Tuning a nanobody's CDR3 against a DUF3862 domain

The target was a DUF3862 domain-containing protein from Eubacteriaceae: MTKAQYDKITNGMTYDQVKQIIGSDGSKLSESTYKDAQGNTVNVQIFYWQGNGSSDSNANITFQGNTVASKSSYGLK

The starting binder was a 122-residue nanobody (VHH): EVQLQASGGGFVQPGGSLRLSCAASGATLSNGLIGWFRQAPGKEREFVSAIVWDDEDIHYYADSVKGRFTISRDNSKNTVYLQMNSLRAEDTATYYCAWARISGNFFAFRYWGQGTQVTVSS

The predicted pose of the binder on its target:
Amino acid sequence: MTKAQYDKITNGMTYDQVKQIIGSDGSKLSESTYKDAQGNTVNVQIFYWQGNGSSDSNANITFQGNTVASKSSYGLK
Amino acid sequence: EVQLQASGGGFVQPGGSLRLSCAASGATLSNGLIGWFRQAPGKEREFVSAIVWDDEDIHYYADSVKGRFTISRDNSKNTVYLQMNSLRAEDTATYYCAWARISGNFFAFRYWGQGTQVTVSS
Repeated sequence: MTKAQYDKITNGMTYDQVKQIIGSDGSKLSESTYKDAQGNTVNVQIFYWQGNGSSDSNANITFQGNTVASKSSYGLK
Repeated sequence: EVQLQASGGGFVQPGGSLRLSCAASGATLSNGLIGWFRQAPGKEREFVSAIVWDDEDIHYYADSVKGRFTISRDNSKNTVYLQMNSLRAEDTATYYCAWARISGNFFAFRYWGQGTQVTVSS
């Protein structure tokens, strides 16, 4: 993942939209569920991607309700 | 500043076992997530397993290793272990350990150890 690709990822995007921007699948790090205030089950997933900087560069993206809720990164170029 | 040293790789037959160690030094591991990653030649580095240092009951496994690999820690030695059982040829890779500071719901793996080679071949 490049910094330019990372910067295009915004809240509300689906996993498939994110995958299309990056051009590859992430490694699933975590998956869990919770109940919202209306009793709906909400899925939470975290995926990891290797960055394009040094071998240490990386990013992760959290999906909530099948859409991007947050992201973080290190060392992207 | 966290410094990590991965060790314990080697040659093993399919179905065999190895235990990898990730020894940490320098700064404290508190508020951190310690992860194992692997990279085979020509492939991207992929997640294997992780453990929250402050709460070893919080741990994660990639689907491909679930039920075969076990992550654990030894607080007295500042060391995280990856017990690898029922090894397969597709587990052949260079294995790396990394540390991420946890800040709320955000983390990124900033500190990485040198890799240790695991080769599964008959």

The site was mostly strand surface, where target residues L29, I46, Y48 and Y74 lay among polar ones such as N58, N60, S70 and S72. The binder's CDR3 met this face with residues 106 to 110, while its framework residues F37, R45, F47, Y60 and W112 reached target Y48, Q50, S55, D56 and the S27 to S30 stretch. Numbering is sequential along each chain, with no antibody scheme. All structures and binding effects here were computed, not measured.

1. The first step combined F106Y and F109V in the binder. F106 had rested against target S70 and S72, and the F109 backbone had hydrogen-bonded to target N58. The variant showed a predicted loss in affinity. No reliable pose emerged, and the effects of the added hydroxyl and the lost ring could not be separated.

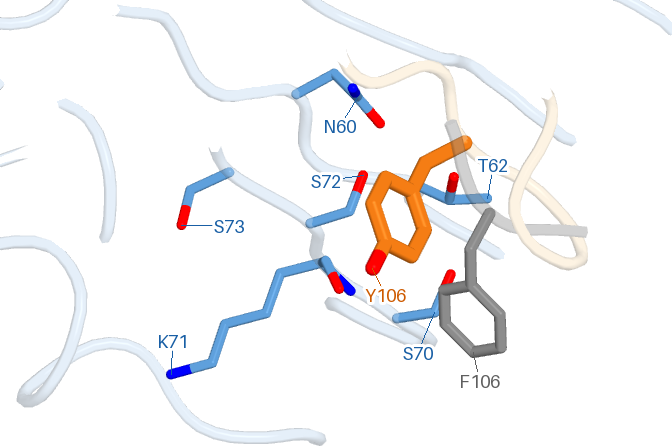
F106Y overlaid on the earlier pose near target N60, S70 and S72, with the old side chain gray, the new one orange and target residues blue. In every panel, a dashed line is a polar contact in that particular model; some don't hold up in repeat predictions, and the text doesn't count them.

2. R110T shortened an arginine that had lain against target Y74. The variant was predicted to perform on par with the running best and was not kept. T110 still touched Y74, while binder A108 gained contact with that ring and a backbone hydrogen bond to target S72. Arginine's charge appeared dispensable.

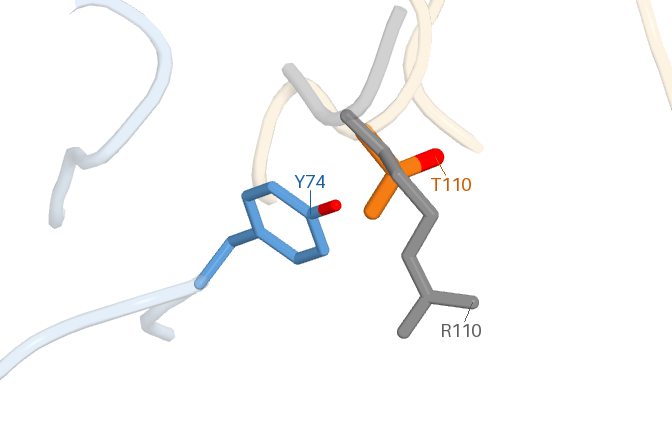
R110T beside target Y74.

3. F106L and R110I replaced the residues touching target S70/S72 and Y74, respectively. Modeling suggested a large gain in affinity, and this became the running best. L106 settled against target N60 and I110 against Y74. Binder A108 gained the same contacts as in step 2, while F107 drew away from target L29, I46 and N60. Aliphatic side chains may have fitted this face better, though neither swap could be credited alone.

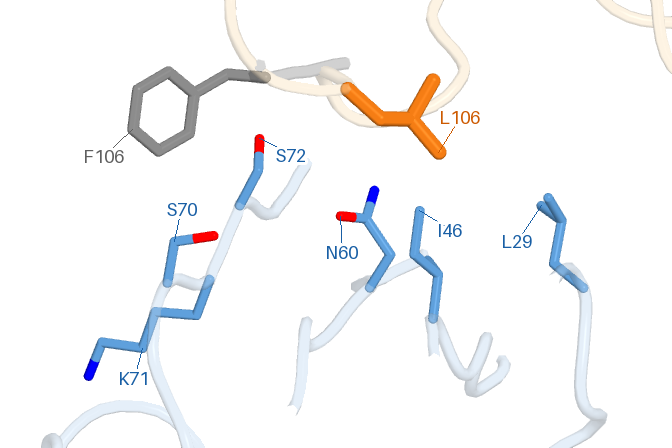
F106L with target L29, I46, N60 and S70 to S72.

4. Next came F107L with F109H. F107 now only grazed target N60 and S72, while F109 leaned on target L29 and kept its backbone bond to N58. The pair rendered the binder much less sticky in the model, with no dependable pose. Giving up both phenyl rings may have removed too much hydrophobic surface.

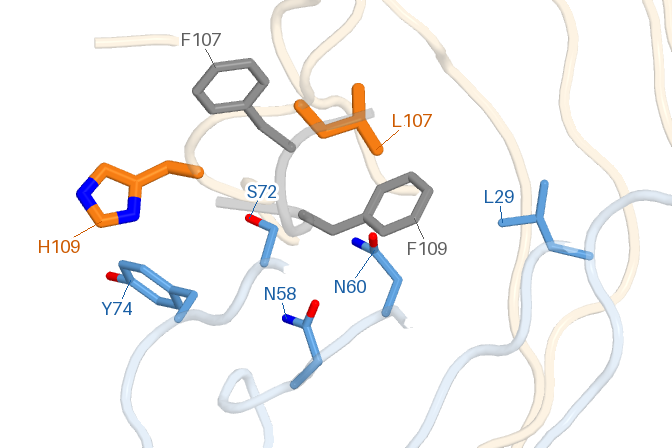
F107L and F109H overlaid on the earlier pose near target L29, N58, N60 and S72.

5. F107Y and F109R changed the same two rings, one skimming target N60 and S72 and the other lying on L29. The computed result was a large loss in affinity, again without a trustworthy pose. A charge beside L29 was a plausible cost, but the tyrosine could also have contributed.

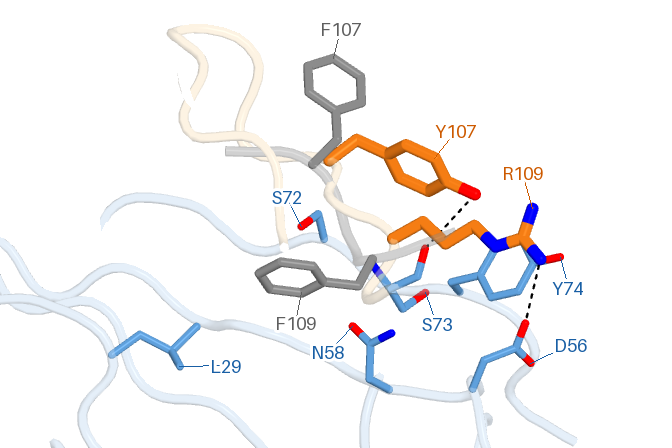
F107Y and F109R near target L29, D56, N58 and S72 to Y74.

6. A108V enlarged an alanine that sat against target S73 and Y74, its backbone bonded to S72. The variant was predicted to perform worse than the running best. V108 made only glancing contacts, binder L106 moved from N60 toward S70 and K71, and framework R45 lost a salt bridge with target D56. A branched, purely nonpolar group seemed ill-suited to this tight, polar spot.

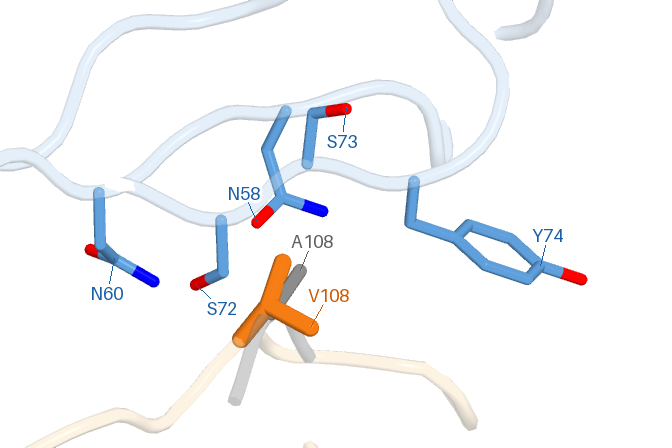
A108V among target N58, N60 and S72 to Y74.

7. L106D put a carboxylate in place of the leucine resting on target N60. Modeling suggested that the binder lost much of its affinity. D106 hydrogen-bonded to target S70 and binder F107 regained its old packing, but A108 lost its hold on S72 and Y74. The new bond probably could not repay the cost of stripping water from a charge.

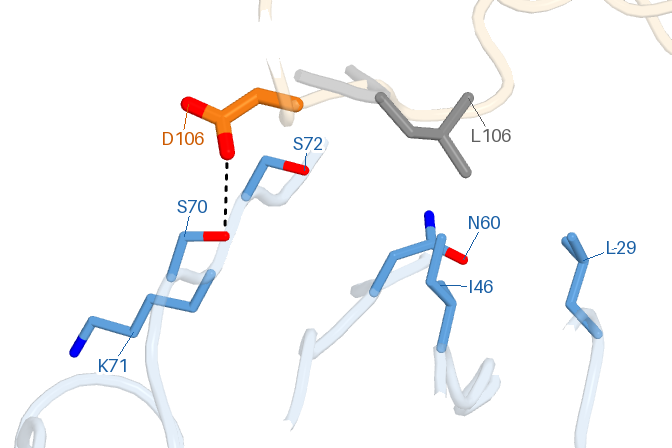
L106D with target N60 and S70 to S72.

8. F109V was tried alone, removing the ring that lay on target L29 beside the backbone bond to N58. The binder came out far less sticky in the prediction, and no convincing pose was found. Valine is also hydrophobic, so the position apparently needed reach or ring shape as well.

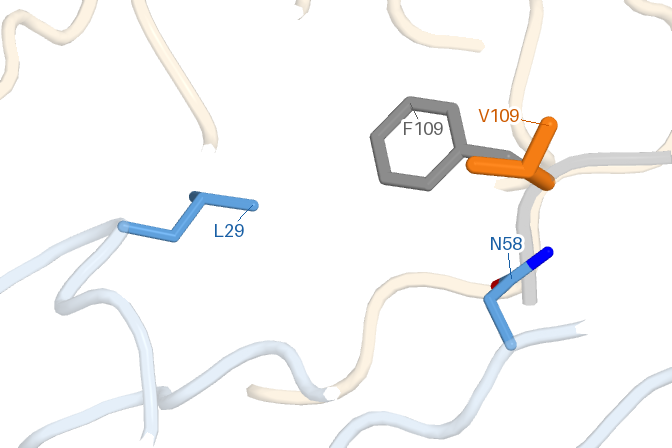
F109V overlaid on the earlier pose near target L29 and N58.

9. A108N placed an amide where alanine had nestled against target S72, S73 and Y74. This gave a large predicted loss in affinity. N108 hydrogen-bonded to S72 but no longer packed on S73 or Y74, and binder L106 shifted toward S70 and K71. The amide may have been too bulky for the loop to sit close.

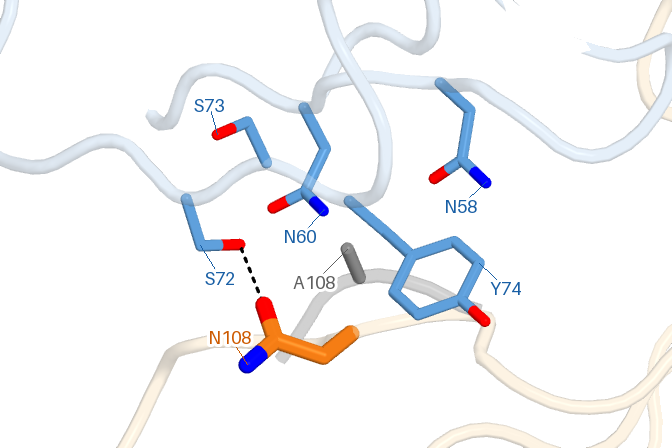
A108N among target N58, N60 and S72 to Y74.

10. L106K swapped the leucine on target N60 for a long, positive side chain. The variant was expected to bind less well than the running best. K106 merely brushed target S70, K71 and S72, and binder A108 and F107 changed contacts as in step 7. Neither charge suited the position, which suggested that leucine's nonpolar packing mattered.

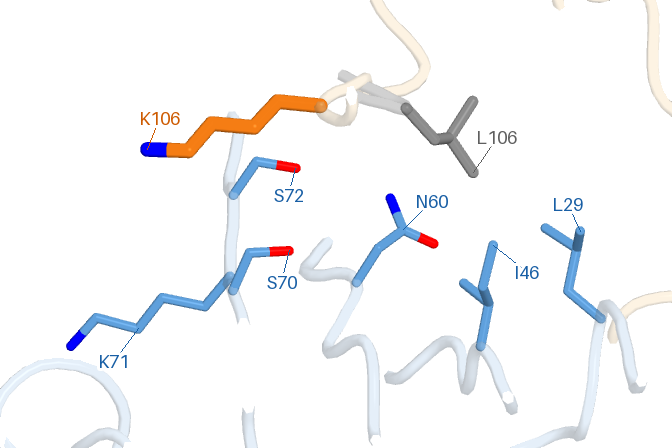
L106K with target N60 and S70 to S72.

11. F109T replaced the ring on target L29 with a small hydroxyl-bearing residue. Modeling suggested a steep drop in affinity and yielded no reliable pose. Threonine and valine are similar in shape, so this supported the idea that a short side chain could not do the ring's job.

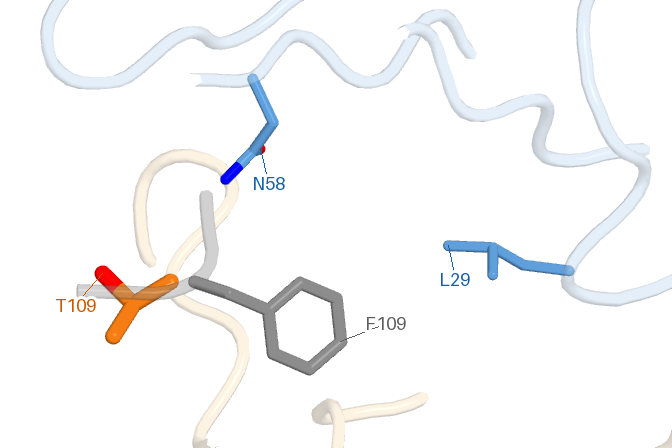
F109T near target L29 and N58.

12. L106F restored the original ring in place of the leucine on target N60, and A108Q lengthened the alanine beside S72 to Y74. Together they made the modeled binder much less sticky. F106 lay on S72, Q108 hydrogen-bonded to the S73 backbone, and the salt bridge from binder R45 to target D56 disappeared. Crowding was plausible, though either swap could have caused it.

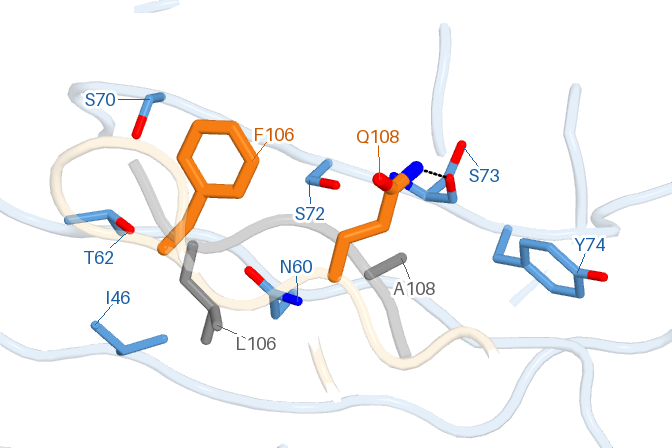
L106F and A108Q near target N60, S70 and S72 to Y74.

13. L106V trimmed the leucine on target N60 by one carbon. The prediction was a large loss in affinity, with no credible pose. Hydrophobicity alone was evidently insufficient. Valine branches next to the backbone and may have lacked leucine's reach.

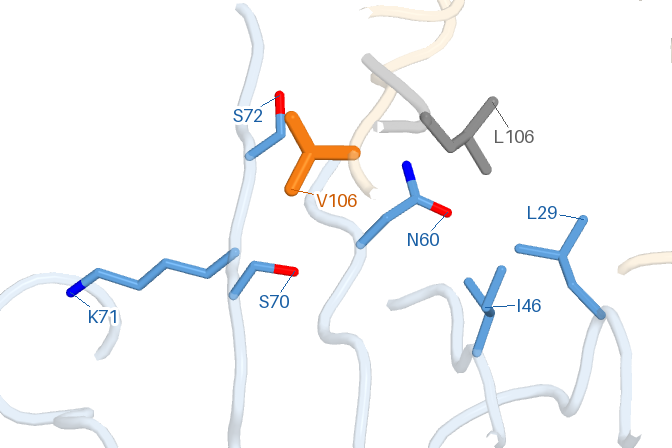
L106V with target I46, N60 and S70 to S72.

14. N105Y changed a binder residue that had only lightly touched target S70. The variant was predicted to outperform the running best and took its place. Y105 packed against S70, so the ring likely added contact area where asparagine had offered little.

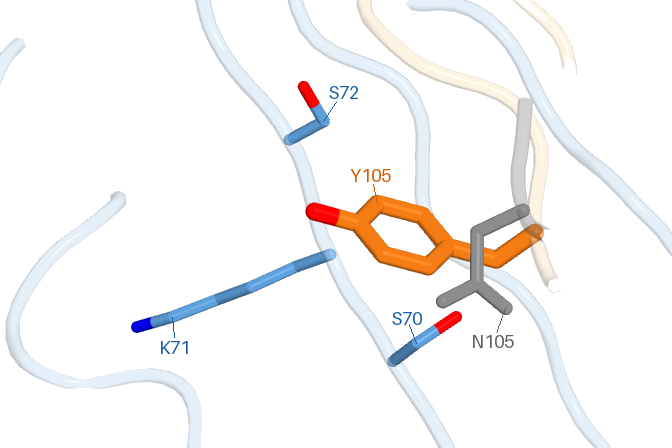
N105Y beside target S70, K71 and S72.

15. F109W enlarged the ring on target L29. Modeling suggested that the binder lost a great deal of affinity. W109 kept L29 and the backbone bond to N58, and added packing on target Y48 and N58. However, binder L106 came off I46 and N60, and A108 lost its bond to S72. The indole seemed to gain its contacts at its neighbors' expense.

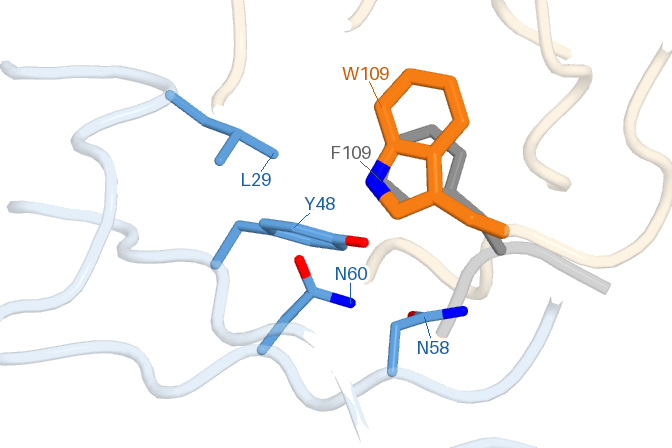
F109W among target L29, Y48, N58 and N60.

16. Y105N and L106N replaced the tyrosine on target S70 and the leucine, which by then touched I46 as well as N60. The binder became far less sticky in the calculation. N105 made only faint contacts, N106 hydrogen-bonded to S70 and rested on S72, and binder A108 lost its grip on S72. Polar contacts probably made a poor trade for nonpolar packing, though the two swaps were not separated here.

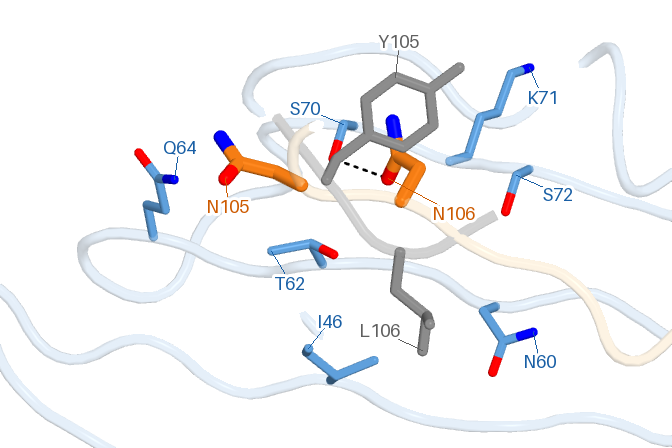
Y105N and L106N near target I46, N60, T62, Q64 and S70.

17. A108T was paired with F109W. The alanine had lain along target S72 to Y74, and the phenylalanine on L29. The variant showed a predicted gain in affinity and became the running best. T108 hydrogen-bonded to and packed on S72, while W109 kept L29 and the N58 bond. Binder Y105 moved from S70 to target Y34 and V44, its backbone bonding to T62, and framework D63 formed a salt bridge with target K28. Only T108 distinguished this from step 15, so its compact hydroxyl-bearing side chain may have secured the loop in a way that accommodated tryptophan. A108T was never tried with F109 in place.

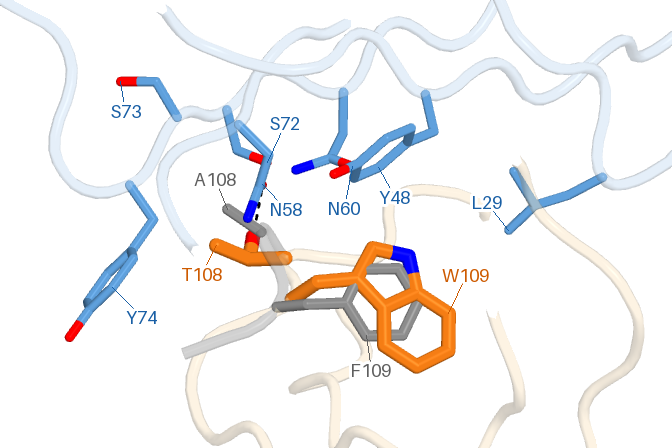
A108T and F109W with target L29, Y48, N58, N60 and S72.

18. Y105F removed the hydroxyl from the ring on target Y34 and V44. F107W, made alongside it, enlarged a residue now packed on L29 and I46, with its backbone bonded to N60. The variant was predicted to fall short of the running best. F105 kept the same contacts, and W107 added target S30 and a backbone bond to S72, but binder L106 left N60 and the D63 salt bridge broke. The larger ring may have nudged the binder, although the missing hydroxyl could not be ruled out.

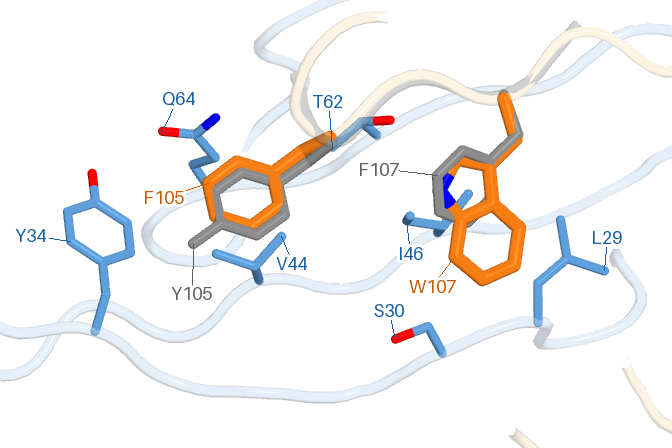
Y105F and F107W near target L29, S30, Y34, V44, I46 and T62.

19. F107Y added a hydroxyl to the ring lying on target L29 and I46. Modeling suggested a large loss in affinity, and no dependable pose remained. A polar tip was probably hard to accommodate against those aliphatic side chains.

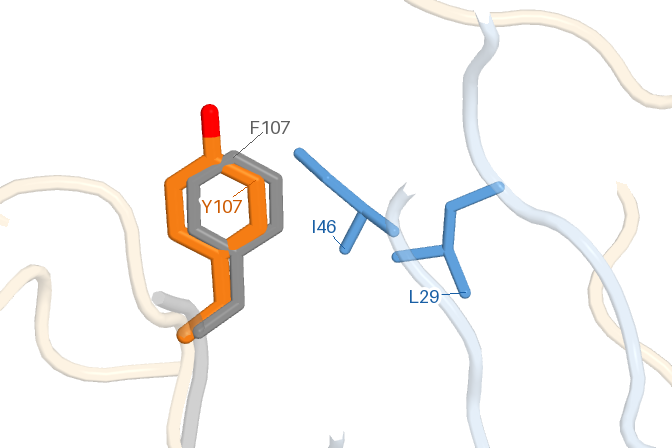
F107Y overlaid on the earlier pose near target L29 and I46.

The best design overall came from step 17 and carried N105Y, F106L, A108T, F109W and R110I. It had a confidently modeled interface and was predicted to bind far better than the start.

Its sequence was: EVQLQASGGGFVQPGGSLRLSCAASGATLSNGLIGWFRQAPGKEREFVSAIVWDDEDIHYYADSVKGRFTISRDNSKNTVYLQMNSLRAEDTATYYCAWARISGYLFTWIYWGQGTQVTVSS

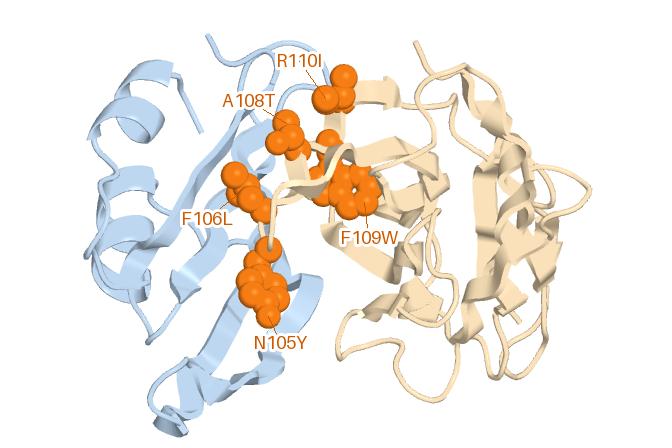
The final complex, with the target pale blue, the binder pale orange and the side chains that differ from the start as orange spheres.

The predictions favored a CDR3 that held target N58, N60 and T62 through backbone hydrogen bonds and covered the surrounding surface with mostly hydrophobic side chains. The unchanged framework supported it, with R45 at target Q50, S55 and D56, F37 and W112 at Y48, F47 and Y60 along S27 to S30, and D63 at K28.

Binder position 105 favored tyrosine, which ended up on target Y34 and V44. Position 106 favored leucine over charged residues or valine, and 107 did best as phenylalanine on L29 and I46. Position 108 needed to stay small, and 109 needed a large hydrophobic ring on L29. The working pairs were alanine with phenylalanine and, better still, threonine with tryptophan. Position 110 seemed more tolerant, with arginine, threonine and isoleucine all reaching Y74.

The swaps to avoid, by these predictions, were charges at 106, tyrosine at 107, valine or amides at 108, short side chains at 109, and W109 beside A108. An extra hydrogen bond or a bigger ring often came with weaker predicted binding when neighboring residues lost their contacts.